Side-chain swaps in a nanobody against 3-dehydroquinate dehydratase

The surface in question on bacterial 3-dehydroquinate dehydratase comprised the end of a helix, the turn and beta strand that follow it, and the nearby N-terminal segment of the chain.

The target sequence was: MNGAFDMTKVLVVHGAGINMRGKFQVEIFGTATMDDYTKQINEYASALGVEVEIFHSNIEGEVINKFYEAHEEGFDGAIINPAGYSSGHPALAAAITQVSFPTIEVHISNPAARGGSSEIAPACKGVITGFGLFGYNIALKGILDMSS

The starting nanobody was: QVQLVESGGGSVQAGGSLRLSCVASGDTLNIAAMGWFRQAPGKEREGVAALNLVRGSTYYADSVKGRFTVSLDNAKNTVYLQMNSLKPEDTALYYCAAHVLIISETGNVKIKEYWGQGTQVTVSA

Predicted starting complex, target first:
Amino acid sequence: MNGAFDMTKVLVVHGAGINMRGKFQVEIFGTATMDDYTKQINEYASALGVEVEIFHSNIEGEVINKFYEAHEEGFDGAIINPAGYSSGHPALAAAITQVSFPTIEVHISNPAARGGSSEIAPACKGVITGFGLFGYNIALKGILDMSS
Amino acid sequence: QVQLVESGGGSVQAGGSLRLSCVASGDTLNIAAMGWFRQAPGKEREGVAALNLVRGSTYYADSVKGRFTVSLDNAKNTVYLQMNSLKPEDTALYYCAAHVLIISETGNVKIKEYWGQGTQVTVSA
């Protein structure tokens, strides 16, 4: 069925600490909460005709397992906002490299403007920073284009 | 929440044409794809032709390429299957199907699949 309809399915991963958005570092990330992120991502996905599964964990192993589950289930792409997983997590970077679909890294702010970098980025197909929540829309469109 | 009603089936001689229609009603604004499937006696259901309404892409099974055309009348929420140069091998029960976007209880965008009851196409030699 799905192959004939050409439907796209995307995993969206929110990394360590995303559950505190709207509470911590508001001057950098704004006032939107993780629930606000979910609402906005679903609106983007609905408008684009993309199926999404949104997942968050502060436990690296659960995130790694989620990537492998998505691989086994035949997902077409992933988006990761790594947050606290940006550095020191080579096992997560390895999982992203190994799965059959591309991953796009998204950040609300631009970490490079603050001297930051991401060790997840080399495992990803692309990186989108500094567009706020709209970065998720750009990432979904990117995955949709690569799937066509 | 979406109902699909097929029409246009019937009997025709080989080389003839038929046009199938599928009218969608209910919550049609969230339909992301529509298409046609068929099942011949003793065979598994197979995809025939489909439209992705968001991306505008089309799918055709190899066995029908160049003979069948899928199209949409968006104003009427109707998908069509124009079947030309029909062969006895095209004899089957033809089903309309749709993928509808829904928000699940967990807040994820999911696809729900709807089916019509089917319309018979019989092609005699």

All structures and outcomes here were computed, so statements about binding describe how good an interface was predicted to be, with no experiment behind them. Residues are numbered sequentially along each chain, not by an antibody scheme. Each mutant was made from the best design up to that point, called the parent. The first parent was the starting nanobody, which could not be placed reliably on the target.

N52Y+K110Y left computed binding about the same. The swaps put tyrosines in place of an amide in CDR2 and a positive charge in CDR3. Neither parent nor mutant had a dependable position on the target, so there were no contacts to compare, and the parent was retained.

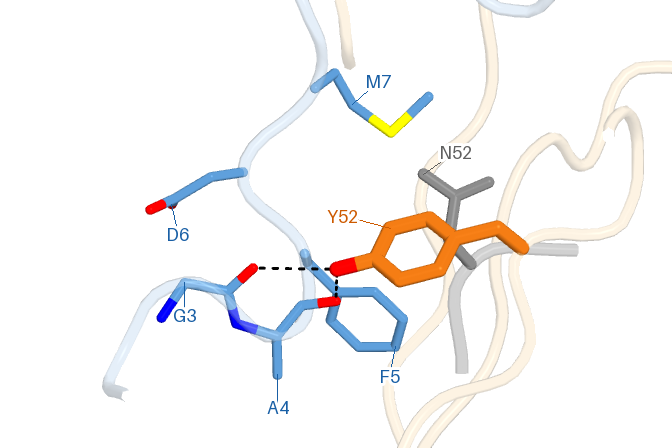
The binder swap N52Y is shown with the old side chain in gray, the new one in orange and target residues G3 to M7 in blue. Dashes in these pictures mark polar contacts in a single prediction; the text follows the consensus of the predictions, so the two can differ.

N52Y+G107I underperformed in silico. The same CDR2 tyrosine now came with a branched residue in place of a CDR3 glycine. Losing glycine may have restricted the shapes open to the loop, but the placement remained uncertain and no contacts could support that idea. Both swaps were dropped.

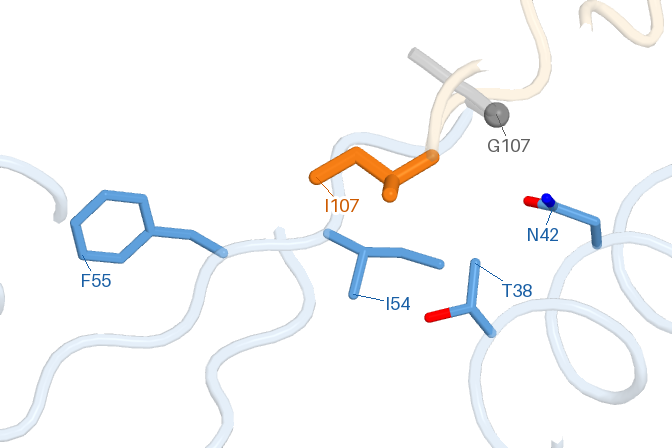
G107I in the binder is shown with target T38, N42, I54 and F55.

With H99N+N108H, computed binding went up, and the mutant became the parent. The nanobody now had a defined position, with both new CDR3 residues at the interface. Binder N99 lay against target F5 and hydrogen bonded to its backbone. Binder H108 rested on target E53 and I54 and hydrogen bonded to the I54 backbone. Modest polar side chains seemed to suit these places, where the target offered accessible main chain, although neither swap could be credited separately.

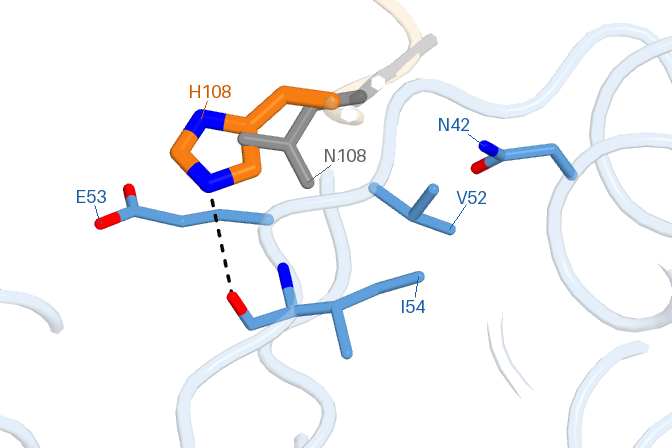
N108H in the binder is shown with target N42, V52, E53 and I54.

A97W+H108W was a far poorer predicted binder and was discarded. In the parent's CDR3, A97 had grazed target F5, while H108 had held the target strand. With tryptophan at both positions, the complex was no longer reliably defined. Crowding near the phenylalanine and loss of the histidine's hydrogen bond were both plausible causes.

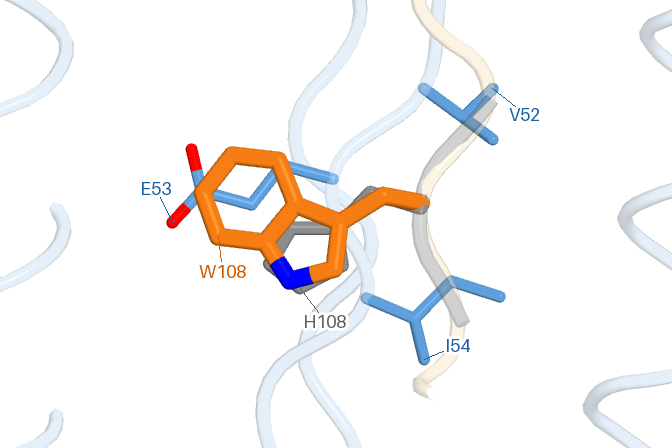
H108W in the binder is shown with target V52, E53 and I54.

The predicted effect of A32I+A33L was strongly negative. These CDR1 alanines had faced the target's N-terminal segment, A32 just reaching target M7 and A33 sitting against target F5. Enlarging them cost the nanobody its defined position. The swaps kept the hydrophobic character, so lack of room was the likelier problem, and the alanines stayed.

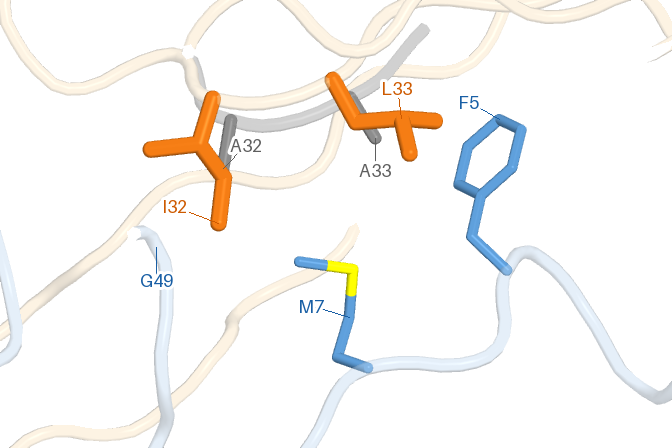
A32I and A33L in the binder are shown with target F5, M7 and G49.

I103R lowered computed binding and was not kept. The CDR3 isoleucine had made only glancing contact with target N42, yet with arginine there was no trustworthy placement. So light a contact did not explain the loss, though a long, charged side chain may have unsettled the loop.

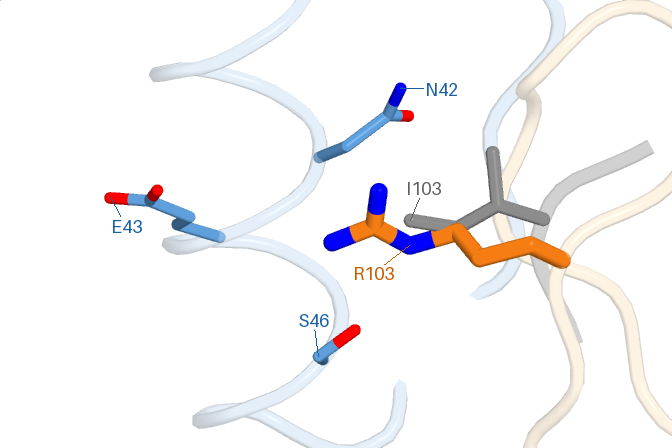
I103R in the binder is shown with target N42, E43 and S46.

L101R underperformed badly in silico. This CDR3 leucine had covered target S46 and G49, where the helix runs into the turn, and the arginine mutant had no reliable position. In this parent, a compact nonpolar side chain apparently suited those small residues better than a long, charged one. The parent was unchanged.

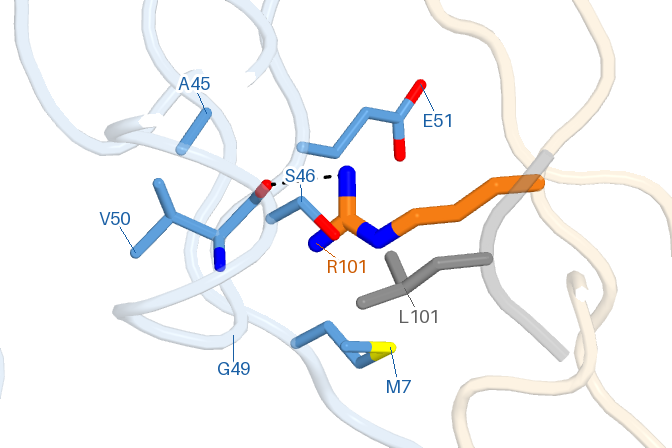
L101R in the binder is shown with target residues including A45, S46, G49 and E51.

G35A+Y59K was a poorer predicted binder and was also set aside. G35 in CDR1 had been just within reach of target F5, and Y59 in CDR2 had made no consistent contact. The mutant could not be placed with confidence. An added methyl might have intruded on the space for the phenylalanine, or the tyrosine might have supported the nanobody's own structure.

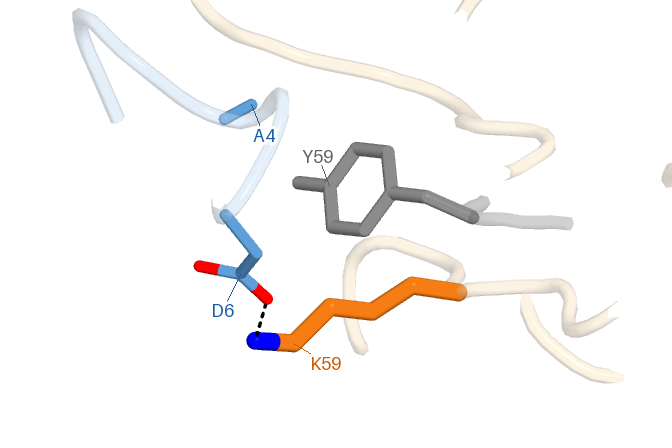
Y59K in the binder is shown with target A4 and D6.

V54L outperformed the parent in silico and was carried forward. The CDR2 valine had pressed against target L48 and G49, whereas the longer leucine brushed more lightly along target S46, A47, L48 and G49. CDR3 contacts also shifted around target V52: binder H108 now lay against it and binder K110 hydrogen bonded to its backbone, while binder V109 lost its packing there. The benefit may have come as much from this reseating along the strand as from the leucine itself.

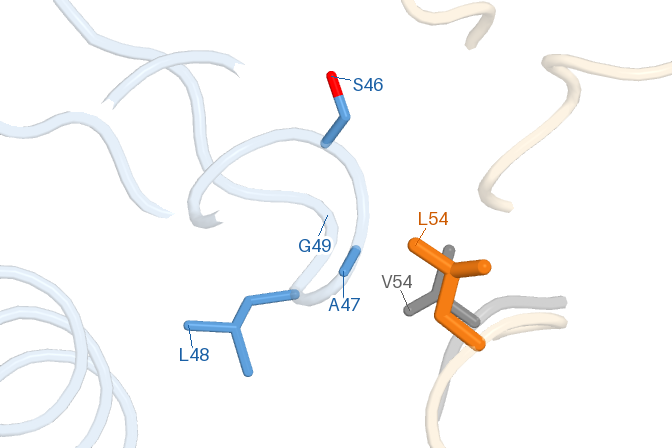
V54L in the binder is shown with target S46, A47, L48 and G49.

H108N had a negative predicted effect. Asparagine preserved the hydrogen bond to the target I54 backbone, but it lay against only E53, where histidine had spanned target V52 to I54. Binder V109 lost its backbone hydrogen bond to target N42, and binder K110 its bond to target V52. New packing of binder I103 against target N42 and binder V109 against target V52 did not compensate. The ring's broad face seemed to matter in addition to its hydrogen bond, and histidine stayed.

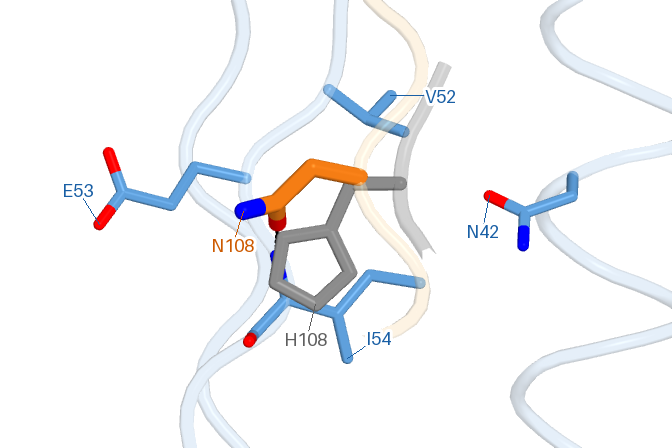
H108N in the binder is shown with target N42, V52, E53 and I54.

Computed binding went down with L29S+V109N. Position 29 in CDR1 made no lasting target contact as either residue. In CDR3, V109 had nestled against target N42 and A45, with its main chain hydrogen bonded to target N42 and V52. Asparagine kept those bonds and added one to the target V50 backbone, but gave up the packing. The hold on the strand also thinned, as binder H108 lost its contact with target V52, and binder K110 and I111 lost hydrogen bonds to target V52 and E51, respectively. These losses probably outweighed the new bond, though either swap could have caused them. The pair was rejected.

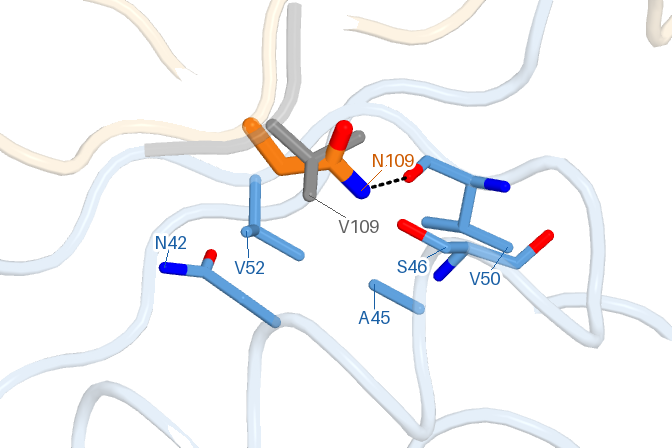
V109N in the binder is shown with target N42, A45, S46, V50 and V52.

A33N+T58L underperformed the parent in silico and was dropped. Binder residue 33 still sat against target F5, and residue 58 in CDR2 had no regular contact before or after. The differences appeared in CDR3, where H108 lost its packing and K110 its hydrogen bond at target V52, and binder V109 exchanged its bond to target N42 for packing against V52. A polar amide beside the phenyl ring may have shifted the nanobody, but T58L could not be excluded as the cause.

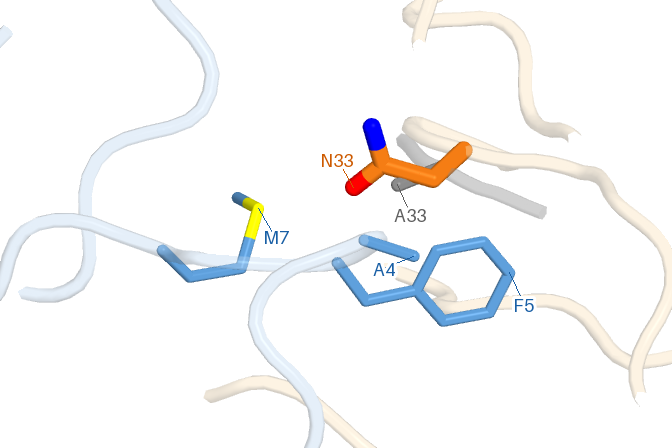
A33N in the binder is shown with target A4, F5 and M7.

M34I+V109Y sent computed binding down sharply. M34 in CDR1 had only skimmed target F5, while binder V109 had bridged the target's helix and strand. The mutant had no dependable placement. Tyrosine was perhaps too large for that space, and isoleucine may have disturbed a position that usually points into the nanobody core. Neither was kept.

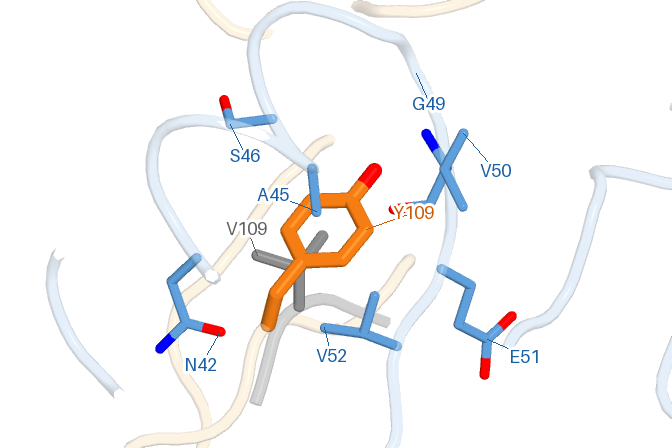
V109Y in the binder is shown with target residues including N42, A45, S46 and V52.

L101R, now made in the parent carrying V54L, was again a much poorer predicted binder. The leucine had rested on target S46, and replacing it once more left the complex poorly defined. The CDR2 change was evidently not enough to accommodate arginine, and the parent stood.

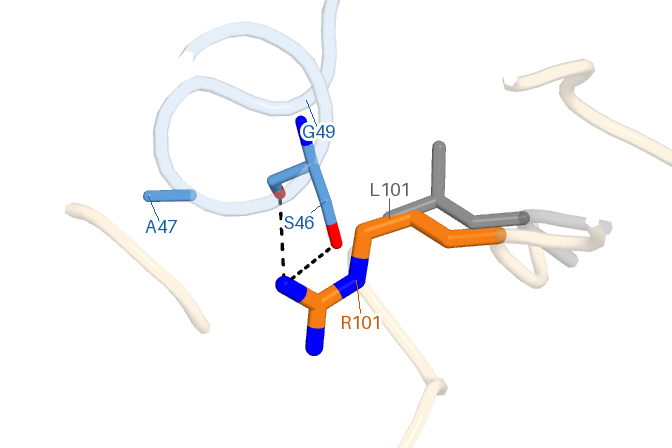
L101R in the binder is shown with target S46, A47 and G49.

L101R+V109N outperformed the parent by a wide margin in silico and replaced it. Binder R101 kept the leucine's contact with target S46 and added a hydrogen bond to its backbone. Binder N109 retained the valine's main-chain bonds and its packing against target N42 and A45, while also reaching target S46 and hydrogen bonding to the target V50 backbone. Binder I103 settled against target N42, and binder K110 against target E51.

Arginine alone had been strongly unfavorable in this same parent, so its predicted effect depended on the asparagine. One reading is that N109 fixed the loop where R101 could reach a backbone carbonyl at the helix end. V109N was never tested alone, however, so its earlier showing could have reflected either the presence of L29S or the absence of arginine.

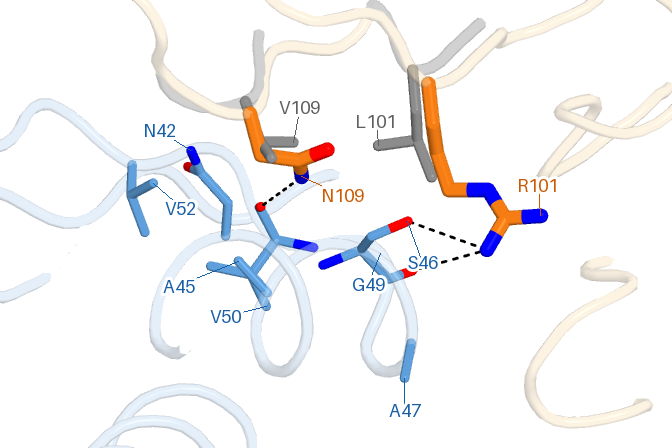
L101R and V109N in the binder are shown with target residues including N42, A45, S46, V50 and V52.

The best design overall was V54L+H99N+L101R+N108H+V109N, a far better predicted binder than the start, with a confidently modelled interface.

Its sequence was: QVQLVESGGGSVQAGGSLRLSCVASGDTLNIAAMGWFRQAPGKEREGVAALNLLRGSTYYADSVKGRFTVSLDNAKNTVYLQMNSLKPEDTALYYCAANVRIISETGHNKIKEYWGQGTQVTVSA

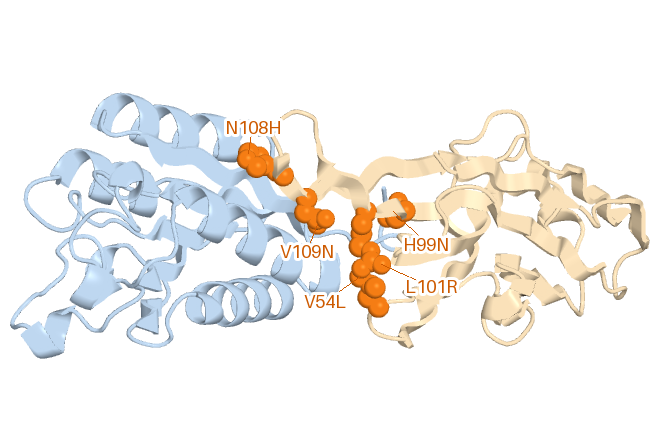
The whole final complex is shown with the target in pale blue, the binder in pale orange and the side chains that differ from the start as orange spheres.

The predictions favored a binder whose CDR3 hydrogen bonded to the target's backbone while staying closely packed against it. That meant histidine at binder position 108 across target V52 to I54, asparagine at 109 between the helix and strand, and, only together with that asparagine, arginine at 101 against target S46. The main chain of binder G107, N109 and I111 added bonds to target N42, V52 and E51. At the margins, nonpolar side chains were favored, with binder I103 beside target N42 and leucine at binder position 54.

The other anchor was target F5, surrounded by binder A33, F37, A50, A97 and N99, where the predictions favored keeping the alanines small. Mutants that added bulk around this ring or at binder position 109 fared poorly, as did those that replaced H108, put a charge at 103 or introduced R101 without N109.